# Mutating a nanobody against a RelE/StbE toxin

How do you grip a surface where oily side chains lie among charged and polar ones? A binder has to cover the former without stranding the latter away from water or a bonding partner. That was the problem posed by the helices and edge of a strand at this site on the RelE/StbE replicon stabilization toxin from a Candidatus Saccharibacteria bacterium.

Target sequence: MKAKLVFTKKAQKELGRLDAQTRKRIAIKLQYYLEQEKPLEHARPLVHSSLGSFRFRVGHYRIAFDKEGSKYVVVSVIHRKNAYKK

Starting nanobody (VHH): QVQLQESGGGLVQPGGSLRLSCAASGSTFLISTMGWYRQVPGKERELVATISFDGSTKFADSARGRFTISRGNAKNTVYLQMNNLKPEDTAVYYCWSRWGTSPAWSTWGQGTQVTVSS

All structures and binding outcomes here were computed, not measured. Numbering runs sequentially along each chain, with no antibody scheme. Mutations always refer to the nanobody, and each design was built on and compared with the current lead, initially the starting sequence.

## p.Trp99Phe and p.Trp105Tyr

In CDR3, Trp99 lay against the target's Leu5, Ala27, Leu30, Gln31 and Leu34. Trp105 touched target Lys2, Ala3, Gln31, Leu34 and Glu35, hydrogen-bonding to the last.

With both mutations, predicted binding went down. The pair was dropped, and no reliable binding arrangement emerged. Smaller rings may have left the hydrophobic surface underfilled, though neither mutation could be blamed alone.

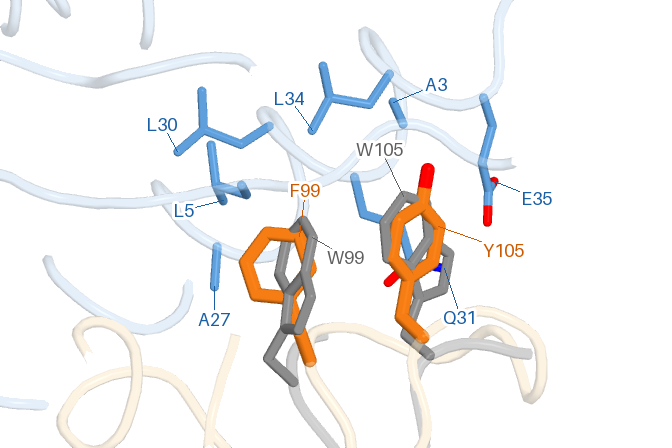
Mutations p.Trp99Phe and p.Trp105Tyr near target Leu5, Leu34 and Glu35, with old side chains gray, new ones orange and target residues blue. Each close-up shows one of several predicted models, with close polar atoms joined by dashes; the text follows the consensus of the predictions, so the two can differ.

## p.Thr101Leu

Thr101 in CDR3 rested on the target's Ile28, and its backbone hydrogen-bonded to target Gln31.

Modelled in complex, this variant was seemingly a stronger binder, and it became the current lead. Leu101 kept both interactions, although binder Phe53 lost contact with target Arg23. A longer, wholly nonpolar side chain probably suited Ile28 better than threonine with its hydroxyl.

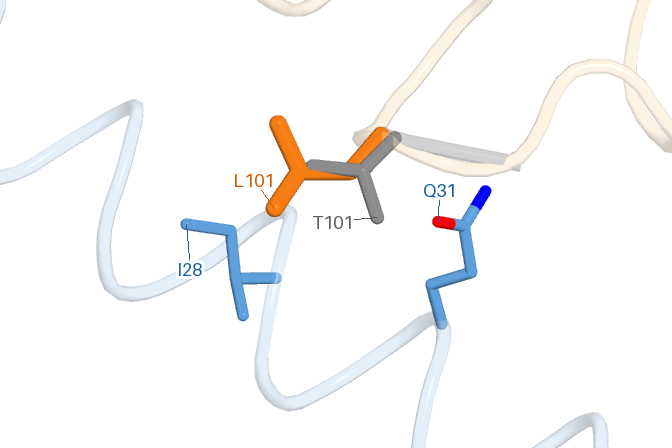
Mutation p.Thr101Leu beside target Ile28 and Gln31.

## p.Trp99Ser

In the current lead, Trp99 covered target Leu5, Leu30, Gln31 and Leu34, with a backbone hydrogen bond to Gln31.

Predicted affinity declined sharply, and the complex could not be placed with confidence. Trp99 stayed. A small, polar serine presumably could not replace a broad indole ring over those leucines.

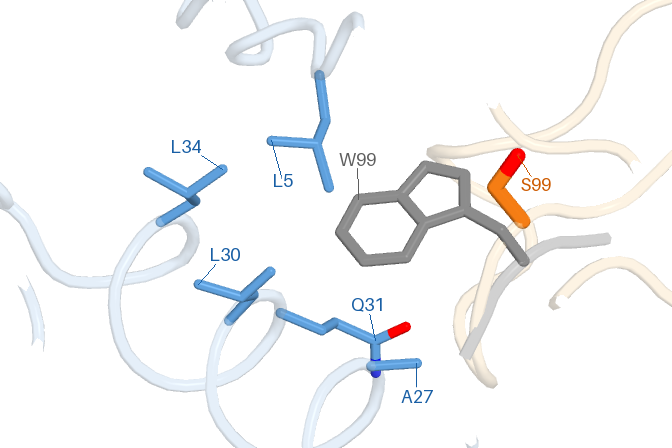
Mutation p.Trp99Ser among target Leu5, Leu30, Gln31 and Leu34.

## p.Ser102Lys

Ser102 in CDR3 hydrogen-bonded to the target's Gln31 through its backbone.

This mutation was predicted to be affinity-reducing and was not kept. Lys102 formed a salt bridge with target Glu35, and binder Phe53 regained target Arg23. However, the bond to Gln31 disappeared, and binder Trp105 came off target Ala3 and Leu34. An exposed ion pair, competing with water, probably did not repay those losses.

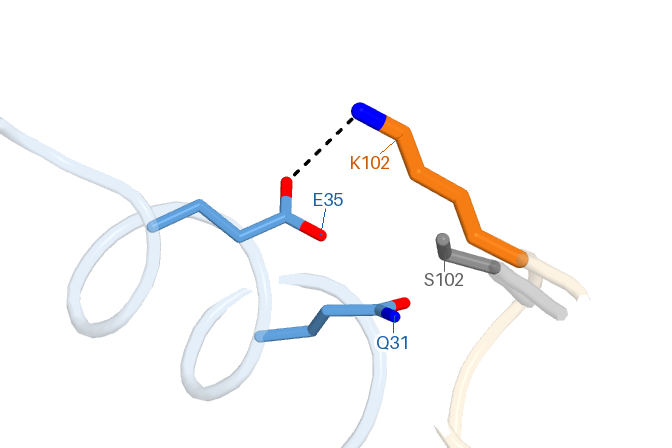
Mutation p.Ser102Lys near target Gln31 and Glu35.

## p.Ser27Gly and p.Asp54Glu

Ser27 in CDR1 touched target Val6, Phe7 and Gln12, and hydrogen-bonded to the Phe7 backbone. Asp54 in CDR2 only grazed target Ala20.

Carrying both, the nanobody improved in predicted binding and became the current lead. Gly27 made little contact, but its neighbor Gly26 gained a backbone-to-backbone hydrogen bond with target Phe7. Glu54 settled against target Ala20, and binder Phe53 gained contacts with Ala20 and Arg23, while binder Trp99 and Ser102 lost their backbone bonds to target Gln31. Glycine's flexibility may have let CDR1 meet the strand, or glutamate's extra reach may have helped; the design did not separate them.

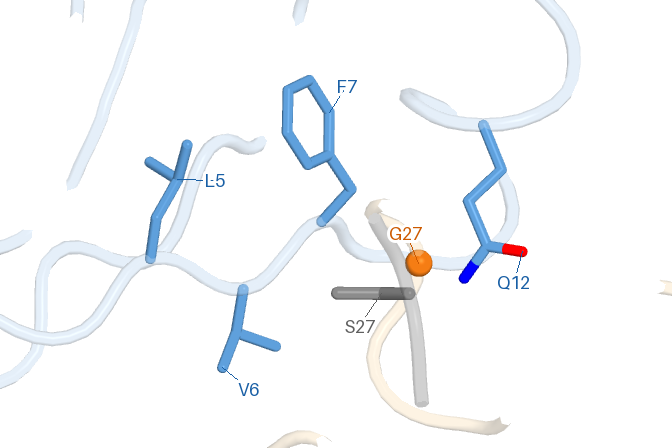
Mutation p.Ser27Gly beside target Leu5, Val6, Phe7 and Gln12.

## p.Phe53Met and p.Trp105Asn

Phe53 in CDR2 lay against target Ala20, Arg23 and Lys24. Trp105 touched target Lys2, Ala3, Gln31, Leu34 and Glu35, with a hydrogen bond to Glu35.

With this pair, predicted binding went up, and both mutations entered the current lead. Met53 kept Arg23 and Lys24, while Asn105 merely brushed Gln31. Binder Ser102 now packed against target Gln31 and recovered its backbone bond there. Flexible methionine may have fitted the hydrocarbon stems of the basic residues better, or removing the indole may have let CDR3 settle. Either way, Trp105 was dispensable in this combination despite its extensive contacts.

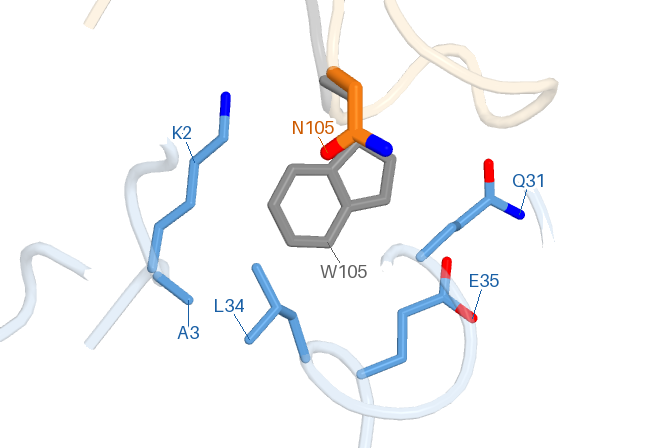
Mutation p.Trp105Asn near target Lys2, Gln31, Leu34 and Glu35.

## p.Gly100Ala and p.Ser106Val

In CDR3, Gly100 lightly touched target Ala27 and Gln31, and Ser106 had no consistent contact.

The modelled variant was seemingly no different as a binder, so the current lead stood. Ala100 packed against Ala27 and Gln31, binder Asn105 gained a hydrogen bond to Gln31, and Val106 remained off the target. A methyl group apparently fitted at position 100, but the added contacts brought no net benefit.

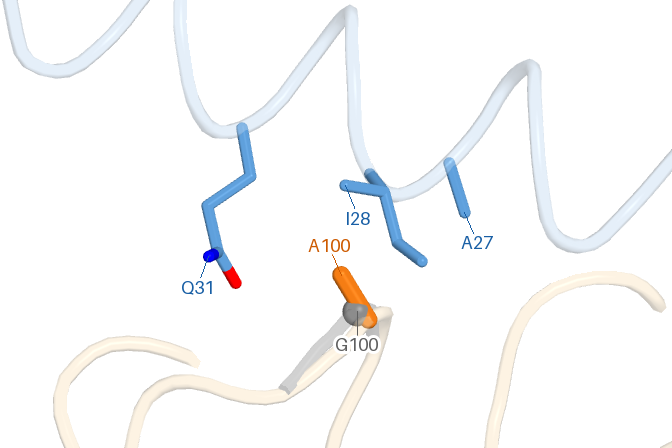
Mutation p.Gly100Ala beside target Ala27, Ile28 and Gln31.

## p.Glu54Tyr and p.Ala104Val

In the current lead, Glu54 touched target Ala20 and formed a salt bridge with target Lys24. Ala104 in CDR3 had no regular partner.

Predicted affinity declined steeply, and both mutations were discarded. Tyr54 lay against target Ala20, Gln21 and Lys24, and the Val104 backbone bonded to target Lys2. Binder Asn105 gained a hydrogen bond to target Gln31, while binder Ser102 stopped packing there. Losing the charge opposite Lys24 was a plausible cause, though valine may have contributed.

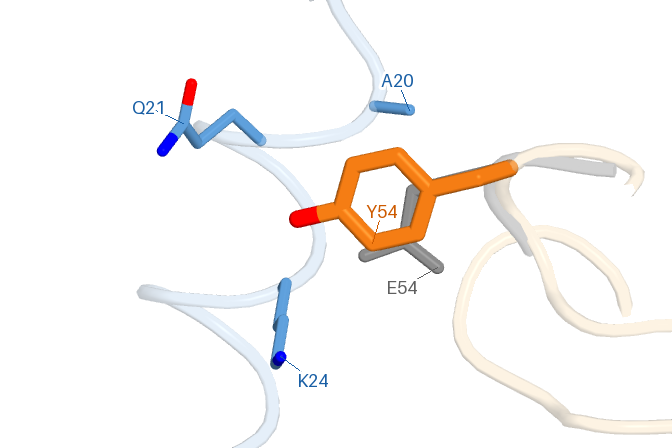
Mutation p.Glu54Tyr near target Ala20, Gln21 and Lys24.

## p.Gly26Arg and p.Leu30Phe

In CDR1, Gly26 shared a backbone hydrogen bond with target Phe7. Leu30 touched target Leu15, and its backbone bonded to target Arg23.

The pair was classed as strongly affinity-reducing in the prediction and was rejected. Arg26 lost the strand bond and only skimmed target Val6, Phe7 and Gln12. Phe30 kept leucine's interactions and added packing against target Gly16 and Arg23. Elsewhere, binder Glu54, Leu101 and Ser102 lost their packing against target Ala20, Ile28 and Gln31, respectively. Extra bulk in CDR1 may have shifted the whole nanobody.

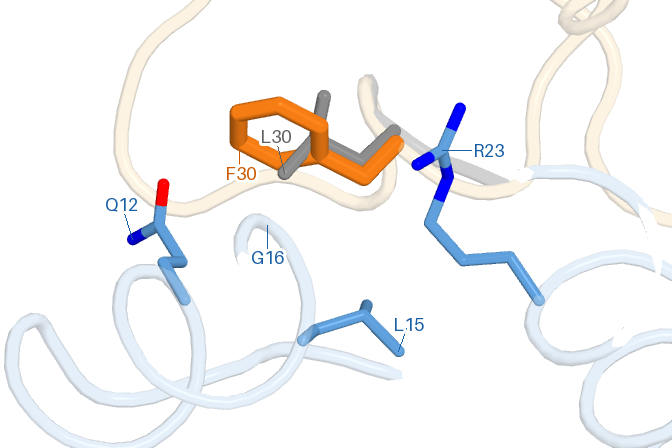
Mutation p.Leu30Phe beside target Leu15, Gly16 and Arg23.

## p.Thr28Ile and p.Ser106Tyr

Thr28 in CDR1 sat against the target's Leu5 and Phe7, whereas Ser106 made no lasting contact.

Carrying these mutations, the nanobody was badly impaired in predicted binding, and neither was retained. Ile28 kept only Phe7, and Tyr106 found no partner. Binder Ile31 stopped packing against target Arg23, as did binder Ser102 against target Gln31. Isoleucine may have fitted poorly or missed threonine's hydroxyl, but an indirect effect of tyrosine remained possible.

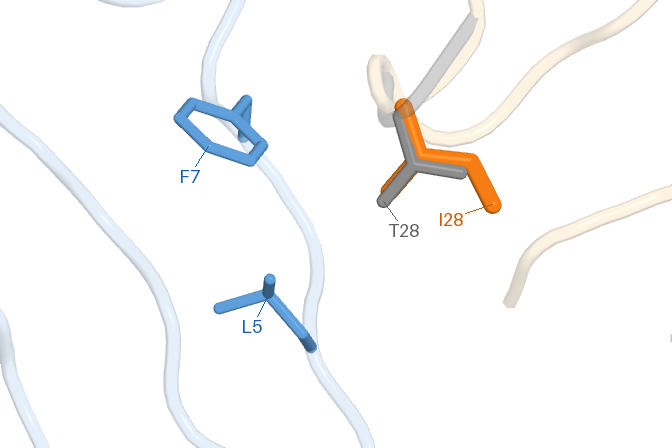
Mutation p.Thr28Ile against target Leu5 and Phe7.

## p.Gly100Val

Gly100 sat just within reach of target Ala27 and Gln31.

With valine there, predicted binding went down a long way, so glycine stayed. Val100 only grazed Ala27, and binder Ile31 lost target Arg23. Since alanine had been tolerated in a paired design, valine's branching probably exceeded the available room or strained the loop.

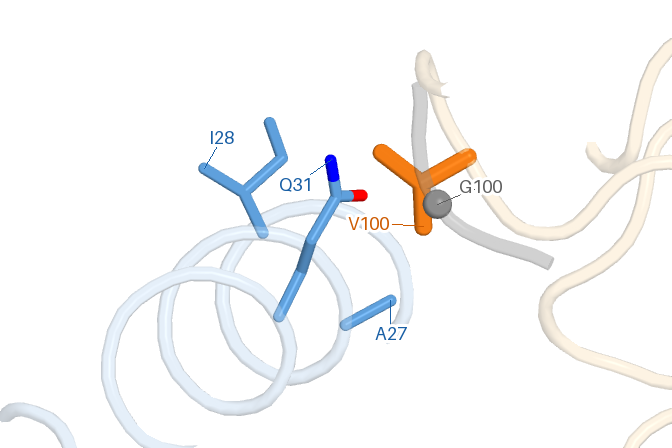
Mutation p.Gly100Val near target Ala27, Ile28 and Gln31.

## p.Leu101Tyr and p.Ser102Gly

Leu101 rested on target Ile28 and Ser102 on target Gln31, and both backbones hydrogen-bonded to Gln31.

In the model, this variant was seemingly a much weaker binder, and it was set aside. Tyr101 preserved leucine's contacts, and binder Asn76 gained a hydrogen bond to target Gln12, but Gly102 no longer engaged the target. Glycine may have loosened the loop, or the ring may have matched Ile28 less well.

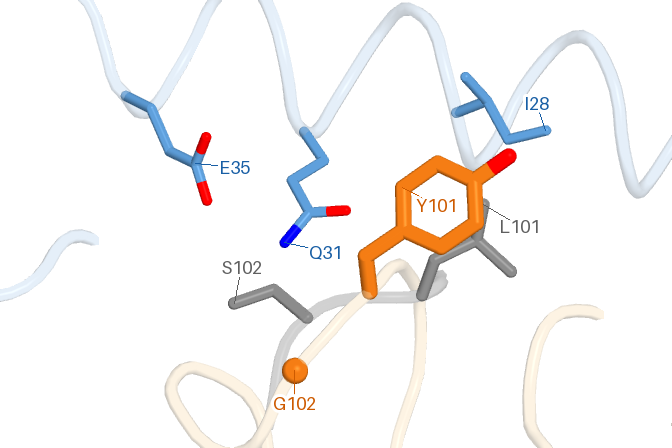
Mutations p.Leu101Tyr and p.Ser102Gly near target Ile28, Gln31 and Glu35.

## p.Met53Tyr

Met53 lay along the target's Arg23 and Lys24.

Predicted affinity declined heavily, leaving no trustworthy bound structure, and Met53 was kept. Phenylalanine had worked here in earlier leads, so a ring alone was an incomplete explanation. Tyrosine's added hydroxyl may have been crowded or buried without a partner.

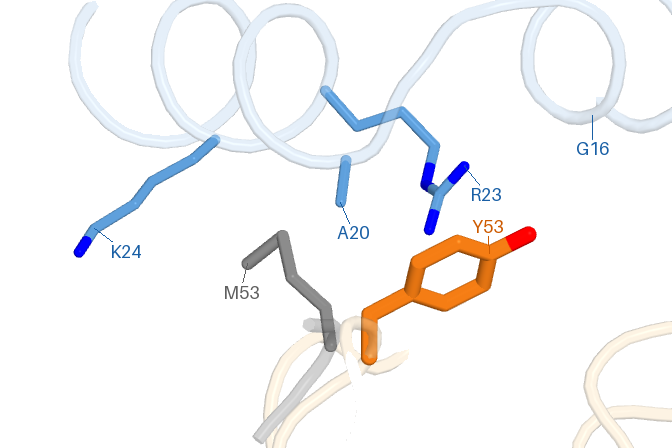
Mutation p.Met53Tyr, laid onto the earlier design's pose, near target Ala20, Arg23 and Lys24.

## p.Ile31Arg and p.Trp99Ile

Ile31 in CDR1 nestled against target Phe7, Leu15, Arg23 and Ala27. Trp99 covered target Leu5, Leu30, Gln31 and Leu34.

These mutations were computed to be severely affinity-reducing and were dropped. The model gave no dependable complex. Arginine would bring positive charge into a mostly nonpolar spot beside target Arg23, and isoleucine offers less surface than tryptophan; either could have been enough.

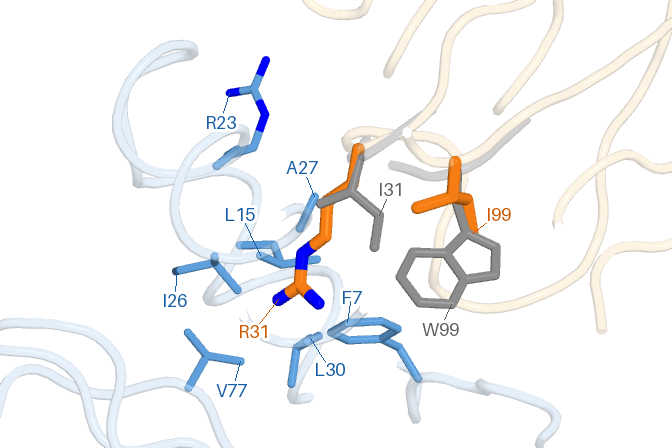
Mutations p.Ile31Arg and p.Trp99Ile, laid onto the earlier design's pose, near target Phe7, Leu15, Arg23 and Leu30.

## p.Trp99Glu and p.Ala104Trp

Trp99 spanned target Leu5, Leu30, Gln31 and Leu34, while Ala104 had no stable contact.

With this pair, the nanobody was greatly impaired in predicted binding, and the current lead remained. How the variant would sit was uncertain. Burying a carboxylate among leucines was probably costly, and a tryptophan at position 104 did not rescue the design.

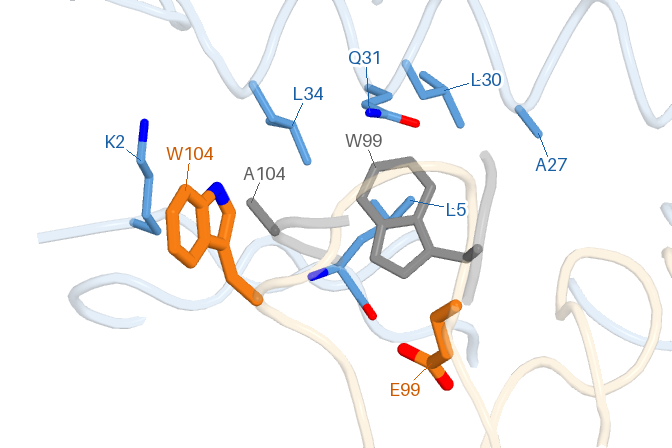
Mutations p.Trp99Glu and p.Ala104Trp near target Lys2, Leu5, Leu30 and Leu34.

## p.Ala104Gln

Ala104 did not consistently touch the target.

With glutamine, predicted binding stayed about where it was, and the mutation was not adopted. The Gln104 backbone hydrogen-bonded to target Lys2. Such a peripheral bond probably gained little over bonding to water.

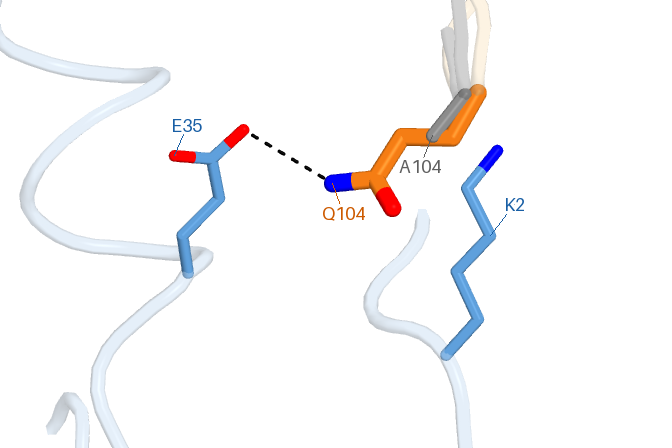
Mutation p.Ala104Gln near target Lys2 and Glu35.

## p.Leu101Ile and p.Ser106Gly

Leu101 packed against target Ile28, its backbone bonded to target Gln31, and Ser106 lay off the interface.

The modelled variant was seemingly a weaker binder and was not taken forward. Ile101 kept both interactions and Gly106 made none, so the contacts did not explain the drop. Branching nearer the backbone or a floppier loop might have.

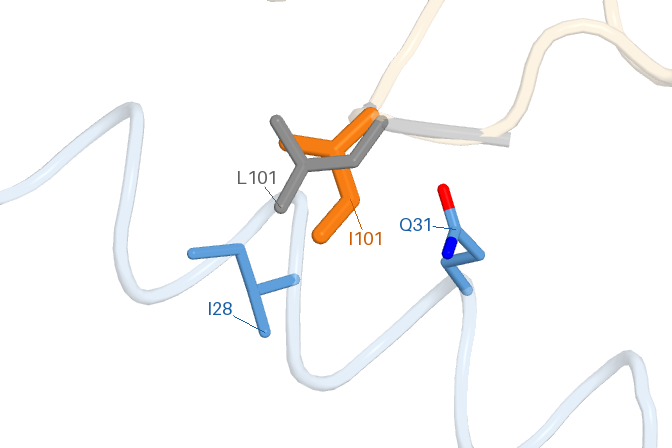
Mutation p.Leu101Ile beside target Ile28 and Gln31.

## p.Leu101His

Leu101 met target Ile28 with its side chain and target Gln31 with its backbone.

Predicted affinity declined markedly, so leucine stayed. His101 retained the backbone bond but left Ile28. Binder Ser102 lost target Gln31 and binder Glu54 came off target Ala20, although binder Ala104 reached target Lys2. A polar imidazole was probably a poor partner for Ile28.

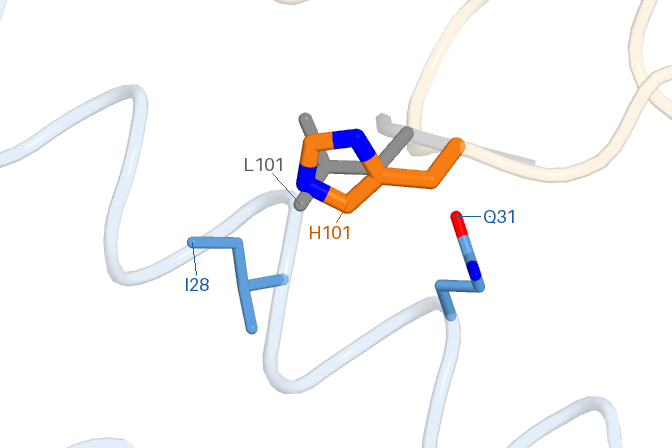
Mutation p.Leu101His near target Ile28 and Gln31.

## p.Thr28Val and p.Leu101Lys

Thr28 touched target Leu5 and Phe7, while Leu101 covered target Ile28 and bonded to target Gln31 through its backbone.

The prediction classed this pair as strongly affinity-reducing, and it was discarded. Val28 kept threonine's contacts, but Lys101 retained only the backbone bond. Binder Ser102 stopped packing against target Gln31, and binder Asn76 bonded to target Gln12. Losing Ile28, as with histidine, was the likelier cause, though the missing threonine hydroxyl could also have mattered.

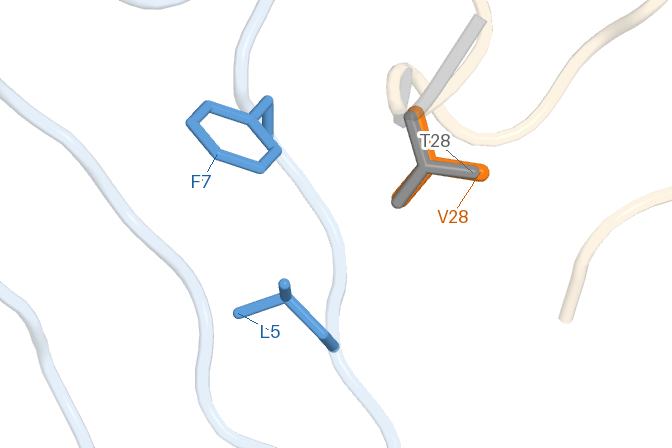
Mutation p.Thr28Val against target Leu5 and Phe7.

## The resulting nanobody

The best design carried p.Ser27Gly, p.Phe53Met, p.Asp54Glu, p.Thr101Leu and p.Trp105Asn. It was predicted to bind far better than the starting nanobody, with a confidently modelled interface.

Final sequence: QVQLQESGGGLVQPGGSLRLSCAASGGTFLISTMGWYRQVPGKERELVATISMEGSTKFADSARGRFTISRGNAKNTVYLQMNNLKPEDTAVYYCWSRWGLSPANSTWGQGTQVTVSS

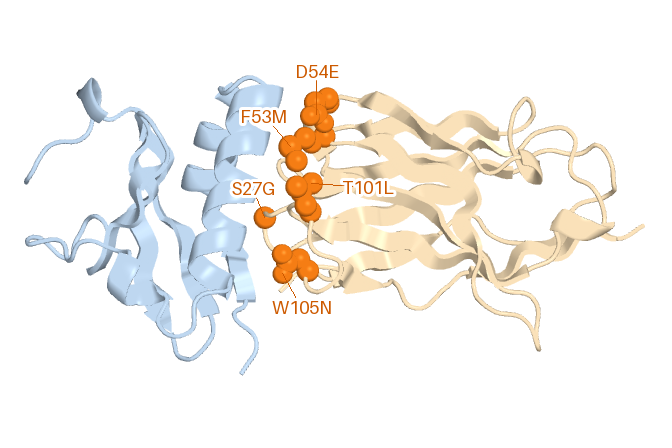
The whole final complex, with the target pale blue, the binder pale orange and side chains that differ from the start as orange spheres.

## What this target wants from a binder

In CDR3, the predictions favored Trp99 over the target's Leu5, Leu30 and Leu34; every design replacing it lost a reliable pose. They favored nonpolar Leu101 against target Ile28, very little bulk at binder position 100, and Ser102 placed to bond through its backbone to target Gln31. Binder position 105 did not need a large ring, and positions 104 and 106 showed no benefit from the changes tried.

In CDR1, the favored arrangement had glycines at 26 and 27, with the backbones of binder Gly26 and framework Gln1 bonding to target Phe7 and Leu5. Binder Thr28, Leu30 and Ile31 supplied modest-sized side chains over the target's Leu5, Phe7 and Leu15. In CDR2, the predictions favored flexible Met53 along target Arg23 and Lys24, with acidic Glu54 paired to Lys24. Support for these CDR1 and CDR2 choices came mostly from paired mutations and was therefore less certain.

The predictions argued against charge on the hydrophobic patches, valine at binder position 100, tyrosine at 53, and trading established packing for a new salt bridge or peripheral hydrogen bond.